User: Which surface does this antibody Fv cover on its target, an OB-fold domain-containing protein from Mesorhizobium?

Target sequence: MQWVECSGNGRIYSYSVTRRGDPYAIAFVTLDEGPKMMTNIVDCPVDKIAIDQQVSVVFRDLEGVPTPMFRPSAAL

Starting design: VH: EVQLQQSGAELVRPGALVKLSCKASGFTSTNYRIHWVKQRPEQGLEWIGRIVMSSGNTIYDPKFQGKASITADTSSNTAYLQLSSLTSEDTAVYYCARSELFGLTTAMLYWGQGTSVTVSS VL: DIQMTQSPASLSVSVGETVTITCRASENIDFLRAWYQQKQGKSPQLLVYAADNLADGVPSRFSGSGSGTQYSLKINSLQSEDFGNYYCQHEGSSGIWTFGGGTKLEIK

This is the structural model for those sequences.
Amino acid sequence: MQWVECSGNGRIYSYSVTRRGDPYAIAFVTLDEGPKMMTNIVDCPVDKIAIDQQVSVVFRDLEGVPTPMFRPSAAL
Amino acid sequence: EVQLQQSGAELVRPGALVKLSCKASGFTSTNYRIHWVKQRPEQGLEWIGRIVMSSGNTIYDPKFQGKASITADTSSNTAYLQLSSLTSEDTAVYYCARSELFGLTTAMLYWGQGTSVTVSS
Amino acid sequence: DIQMTQSPASLSVSVGETVTITCRASENIDFLRAWYQQKQGKSPQLLVYAADNLADGVPSRFSGSGSGTQYSLKINSLQSEDFGNYYCQHEGSSGIWTFGGGTKLEIK
Repeated sequence: MQWVECSGNGRIYSYSVTRRGDPYAIAFVTLDEGPKMMTNIVDCPVDKIAIDQQVSVVFRDLEGVPTPMFRPSAAL
Repeated sequence: EVQLQQSGAELVRPGALVKLSCKASGFTSTNYRIHWVKQRPEQGLEWIGRIVMSSGNTIYDPKFQGKASITADTSSNTAYLQLSSLTSEDTAVYYCARSELFGLTTAMLYWGQGTSVTVSS
Repeated sequence: DIQMTQSPASLSVSVGETVTITCRASENIDFLRAWYQQKQGKSPQLLVYAADNLADGVPSRFSGSGSGTQYSLKINSLQSEDFGNYYCQHEGSSGIWTFGGGTKLEIK
């Protein structure tokens, strides 16, 4: 699957929070299209992350390369 | 707690070169970016560019291409801003600021105290 | 890249009033990256990130909202410590960060 062929939306399957320094989360996200990917949950309070939460892709500059990460989808 | 300590004020002549420093402390990771931000007297904020500390990778606003050069020394957790061919337009306060590669990636949570650069003719 | 137009440029209000500062993107964006407050003679400080998340320690009287090209920072029940300058910030697809022009919030 290529990124141009998917919505960029999914749900958190599982996650782990690292709390050294500023907290961040590593997660498996199940894309709406079916595949799972390992990624980061970014740009939200780590205490609000939950399994099955809806998330959307955001590309972040990692070492000069746009890298897909996920943030909570906008609320209704 | 992360702190950013910037070098002291600079009074320089037109045409000269200046190198400002920004030292990060209070953490155990190098997964962050240092941004440089210019603020002329009574003016708003202008983003100059940023460096990824671990890789040395840089991005600049085109407005500062050829004016600014951002470097880093990861062994000392210090980033540098070099400004060349100084003119009165370069008189400003220069801030360094930090964003994370993971977690809070969209914003600059930690800011240095600013370094005043005055270019006198 | 994407330009951010901030309004109003200045605003004179009394303690206890509610104010709204807007930031307009030159094209639709996914979300506004941040709002900063800068008090006289001080460094900027993060208020809101990723459109609507308050940074730690920011009072709940601050809130961010918006979508598409229009984003707002709202301050309910202004306090004396809220006067100063406010800036929005975005990041374009090229990785270039852009500030809005700023809003000066003054006591009436």

Reply: It covers strands and the acidic loops beside them. Heavy-chain (HC) CDR-H3 lies against target D22, Y24, N40, D43, L62 and M69, while CDR-H1 and CDR-H2 meet D61 and E63. The light chain (LC) reaches D43, C44, R60 and R71. Numbering is sequential along each chain. All structures and binding effects here are computed, not measured.

User: LC R33 sits near the like charge of target R60. Does binding survive R33K intact?

Reply: No, it is predicted to weaken, and no reliable pose emerges. Lysine keeps the charge, so arginine's shape or hydrogen bonding may matter. The starting design remains the running best.

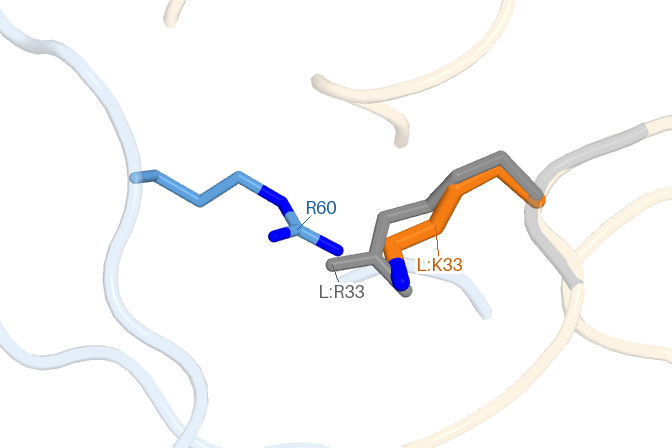
LC R33K near target R60, with the old side chain gray, the new one orange and target residues blue. Here and below, any dashes link polar atoms that lie close in one sampled model; the text goes by what most predictions agree on, which may be fewer bonds.

User: HC R33 hydrogen-bonds to the backbone of target D61, and HC G103 pairs backbones with target D43. Evaluate R33Y with G103V: better, worse or equivalent?

Reply: A worse binder, by prediction, with uncertain placement. Losing arginine's hydrogen bond or stiffening the glycine turn could be responsible, but this step cannot separate them.

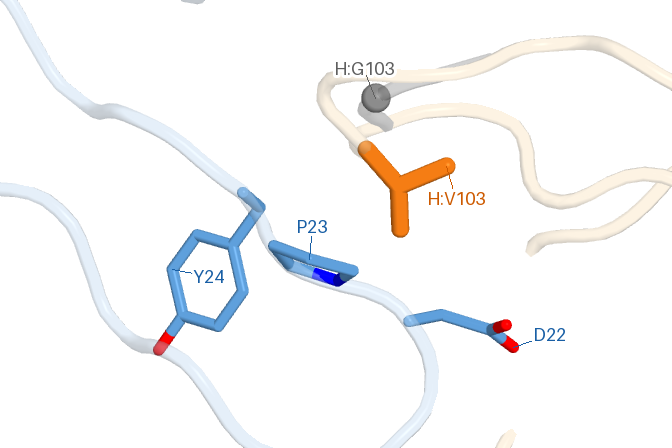
HC G103V beside target D22, P23 and Y24.

User: LC F31 rests against target R71. Is F31S a favourable change?

Reply: No, it is computed to be unfavourable, and the pose is unresolved. Serine probably cannot replace the broad surface a ring offers to arginine.

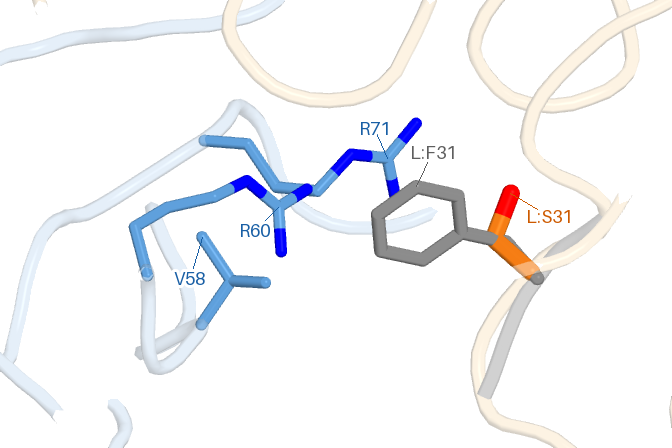
LC F31S with target V58, R60 and R71.

User: HC S55 touches target E63, while HC T105 touches target V42 and hydrogen-bonds to D43 and R60. Is binding preserved with S55Y and T105R?

Reply: No, predicted binding is reduced, with no dependable pose. Both mutations add bulk, and the arginine might repel target R60, though neither is tested alone.

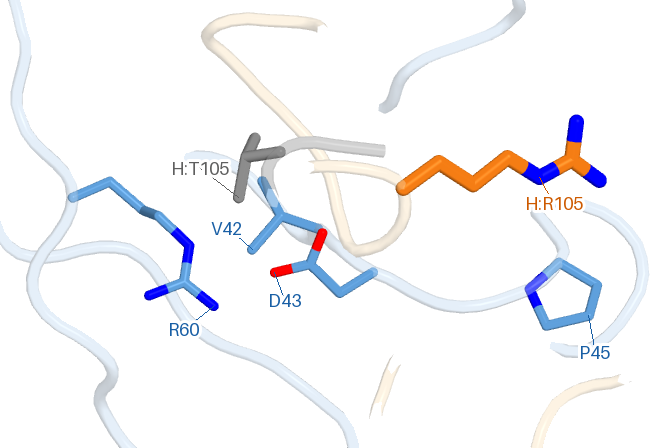
HC T105R among target V42, D43, P45 and R60.

User: HC F102 nestles among target Y24, N40, L62 and M69. Does binding survive F102N?

Reply: Yes, about intact in the prediction. Of those partners, asparagine keeps only M69. HC G103 and T105 lose backbone bonds to target D43, but HC L104 gains them with P23 and D43, perhaps compensating. The running best is unchanged.

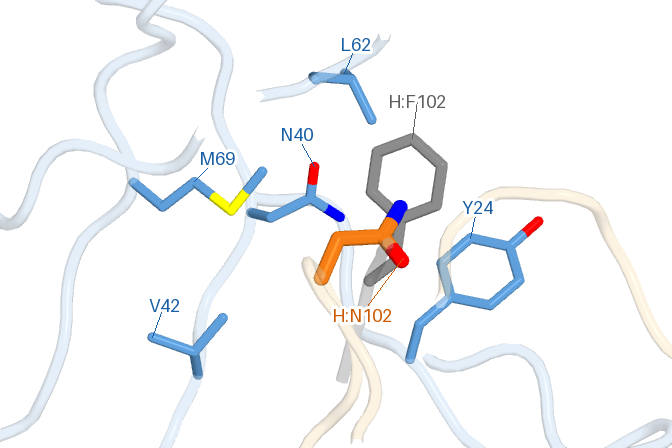
HC F102N with target Y24, N40, L62 and M69.

User: How does HC G103R rate on its own, given that glycine's backbone bond to target D43?

Reply: It is a worse predicted binder and cannot be placed with confidence. Despite the acidic neighbourhood, this turn may need glycine's small size or flexibility.

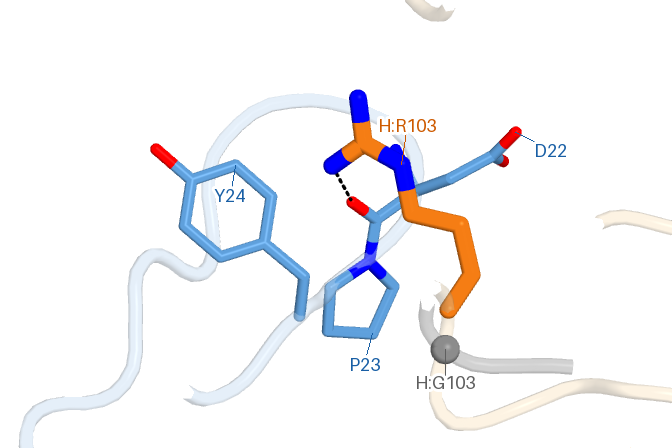
HC G103R beside target D22, P23 and Y24.

User: HC L104 only grazes target D43. Is L104V favourable?

Reply: Yes, the prediction is favourable, making this the running best. Valine pairs backbones with target P23 and D43 and contacts P23, Y24 and V46. HC G103 loses its D43 bond, while HC T105 gains bonds to target D22 and HC N57 to G64. The loop seems to reseat around the shorter side chain.

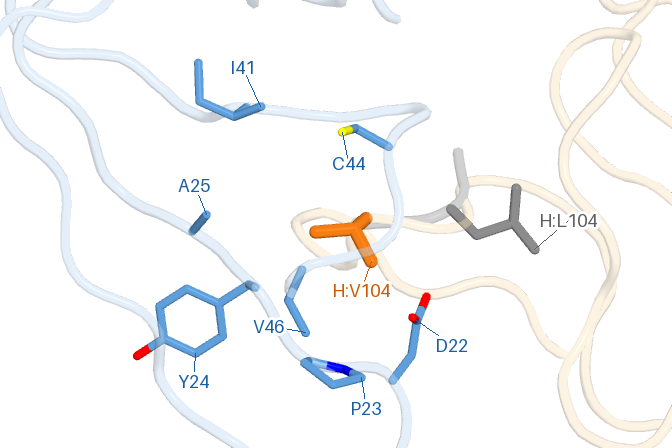
HC L104V with target P23, Y24, C44 and V46.

User: Now HC F102 touches target L62 and M69, and LC F31 touches target D43, V58, R60 and R71. Is binding preserved with HC F102I and LC F31Y?

Reply: Yes, essentially preserved in the model, so neither is carried forward. Isoleucine moves to target Y24 and N40, and tyrosine keeps only R71. Both sites appear to tolerate substitution, unless the effects cancel.

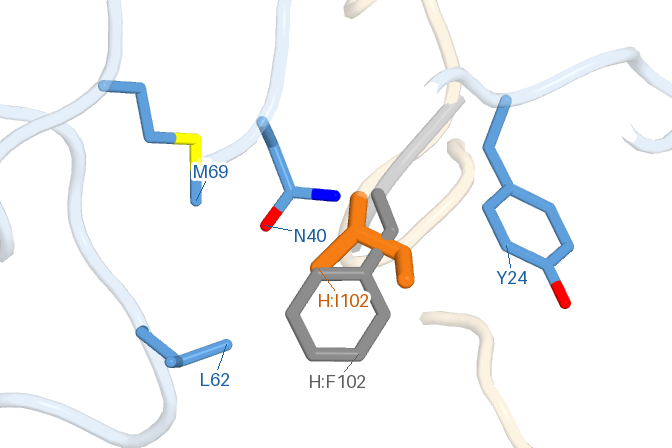
HC F102I with target Y24, N40, L62 and M69.

User: HC G103 now skims target D22, P23, Y24 and V42, and framework LC Y49 leans on target D43. Does binding survive HC G103R with LC Y49N?

Reply: No, it is predicted to weaken greatly, leaving no trustworthy pose. That fits the earlier G103R result, though losing the tyrosine may contribute.

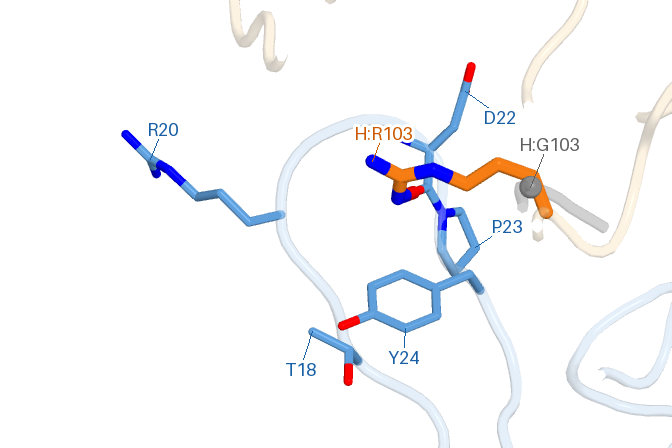
HC G103R near target R20, D22, P23 and Y24.

User: HC V104 holds target P23, Y24, D43 and V46, HC L109 touches target D22, and LC F31 retains its contacts. Evaluate HC V104L, HC L109K and LC F31Y together.

Reply: A far better predicted binder, and the new running best. The restored leucine pairs backbones with target P23, D43 and C44 and reaches V46 and I49. Lysine forms a salt bridge with target D22, and tyrosine hydrogen-bonds to D43 and R60. Matching these charged residues plausibly helps, but no single mutation can take the credit.

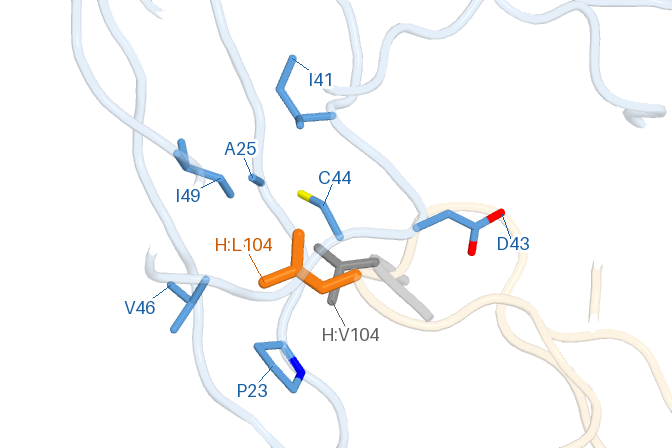
HC V104L with target P23, D43, C44, V46 and I49.

User: HC F102 contacts target N40, L62 and M69, LC Y31 bonds to target D43 and R60, and LC G95 brushes target D61. Are HC F102H, LC Y31D and LC G95K favourable together?

Reply: No, they are computed to be strongly unfavourable, with no settled pose. Aspartate removes the ring and could repel target D43, but the other mutations may share the blame.

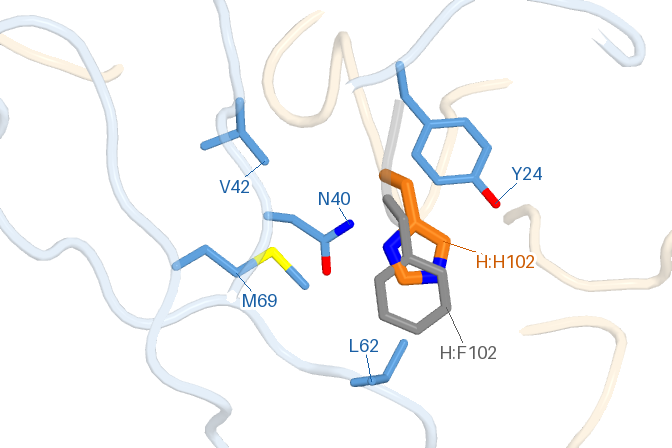
HC F102H with target Y24, N40, L62 and M69.

User: HC F102 still has those partners, and HC T105 now hardly reaches target D43. Is binding preserved with F102I and T105N?

Reply: Preserved and improved, by prediction, so both join the running best. Isoleucine keeps target N40, L62 and M69, asparagine stays peripheral, and HC S55 gains a hydrogen bond to target E63. The nearly unchanged local contacts do not explain the gain.

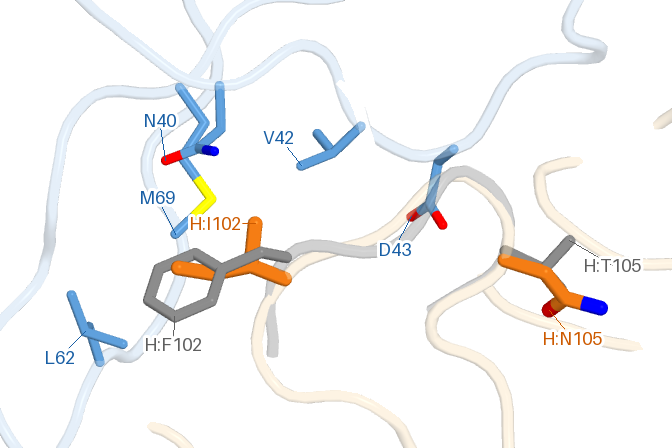
HC F102I and T105N with target N40, D43, L62 and M69.

User: HC Y110 hydrogen-bonds to target D22, and LC S93 lightly touches target F59, D61 and P66. Does binding survive HC Y110N with LC S93R?

Reply: No, modelled binding weakens. Asparagine makes no lasting target contact, while arginine lies against target F59. HC R98 gains a salt bridge to D22, which may not make up for the tyrosine.

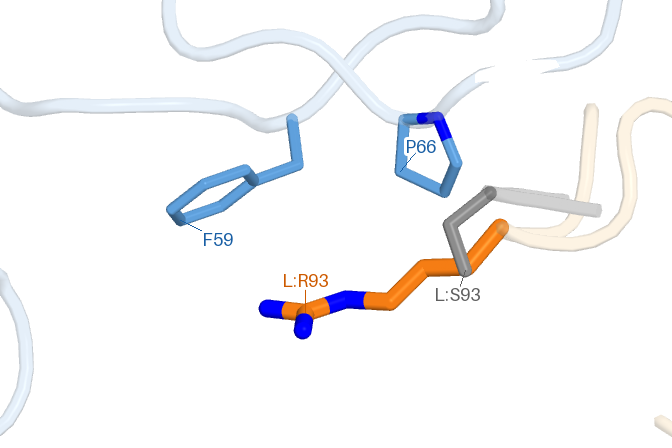
LC S93R with target F59 and P66.

User: HC V52 touches target E63, HC N57 bonds to the backbone of target E63 and G64, and HC K109 pairs with target D22. How do V52H, N57H and K109Y rate?

Reply: They give a worse predicted binder. Both histidines touch E63, but the hydrogen bonds from HC positions 55 and 57 disappear, and tyrosine has no stable partner. Losing those bonds or the lysine's salt bridge could explain it.

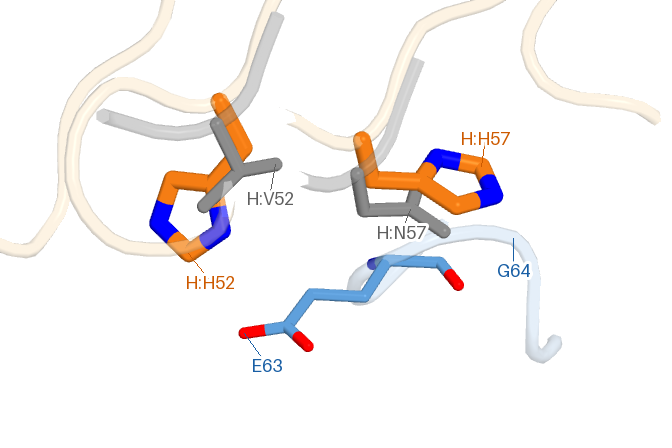
HC N57H and V52H with target E63 and G64.

User: LC D30 rests on target V58. Is D30N favourable?

Reply: No, the prediction is strongly unfavourable. Asparagine contacts target R71 instead, and HC R33 and R50 lose their bonds to target D61. The negative charge may help orient the antibody near the target's arginines, although D30 shows no salt bridge.

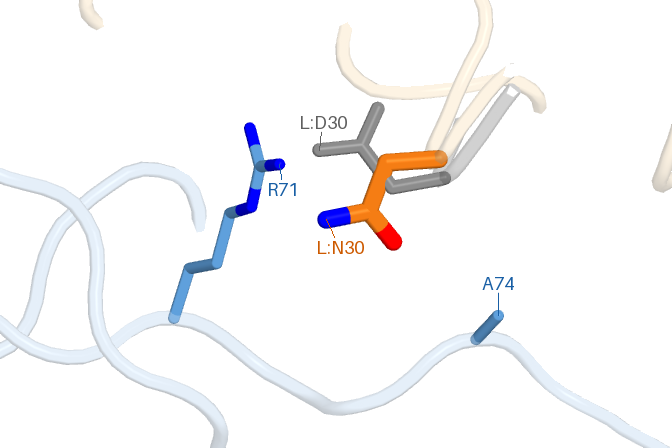
LC D30N near target R71 and A74, with the old binder laid onto the new pose.

User: Which design is best overall?

Reply: The one carrying HC F102I, T105N and L109K with LC F31Y. It is predicted to bind far better than the start, and its modelled interface is confident.

Final design: VH: EVQLQQSGAELVRPGALVKLSCKASGFTSTNYRIHWVKQRPEQGLEWIGRIVMSSGNTIYDPKFQGKASITADTSSNTAYLQLSSLTSEDTAVYYCARSELIGLNTAMKYWGQGTSVTVSS VL: DIQMTQSPASLSVSVGETVTITCRASENIDYLRAWYQQKQGKSPQLLVYAADNLADGVPSRFSGSGSGTQYSLKINSLQSEDFGNYYCQHEGSSGIWTFGGGTKLEIK

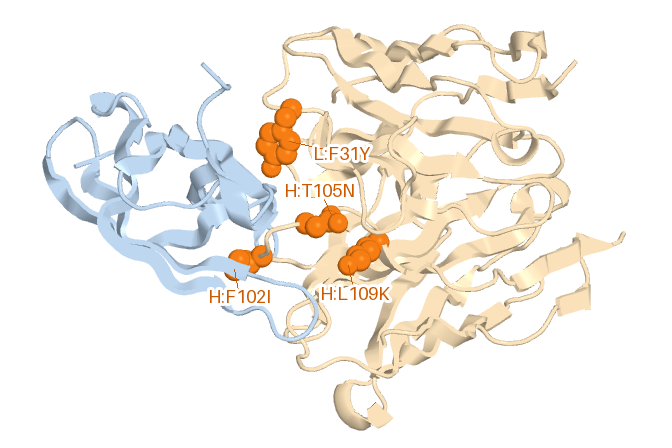
The final complex, with the target pale blue, the binder pale orange and side chains that differ from the start as orange spheres.

User: What does this target want from a binder?

Reply: The predictions favour a CDR-H3 that pairs backbones with target P23, D43 and C44, with glycine at HC 103 and an aliphatic side chain at HC 104 facing V46. HC 102 is more tolerant, with isoleucine covering target L62 and M69 in the best design.

Around that core, they favour charged and polar partners: HC K109 and Y110 for target D22, HC R33 and R50 for D61, and compact HC S55 and N57 for E63. HC T106 and LC Y31 both bond to target D43 and R60, and the tyrosine ring also meets V58 and R71.

The clearest changes to avoid, each predicted to hurt alone, are arginine at HC 103, serine at LC 31, and the seemingly mild LC R33K and D30N.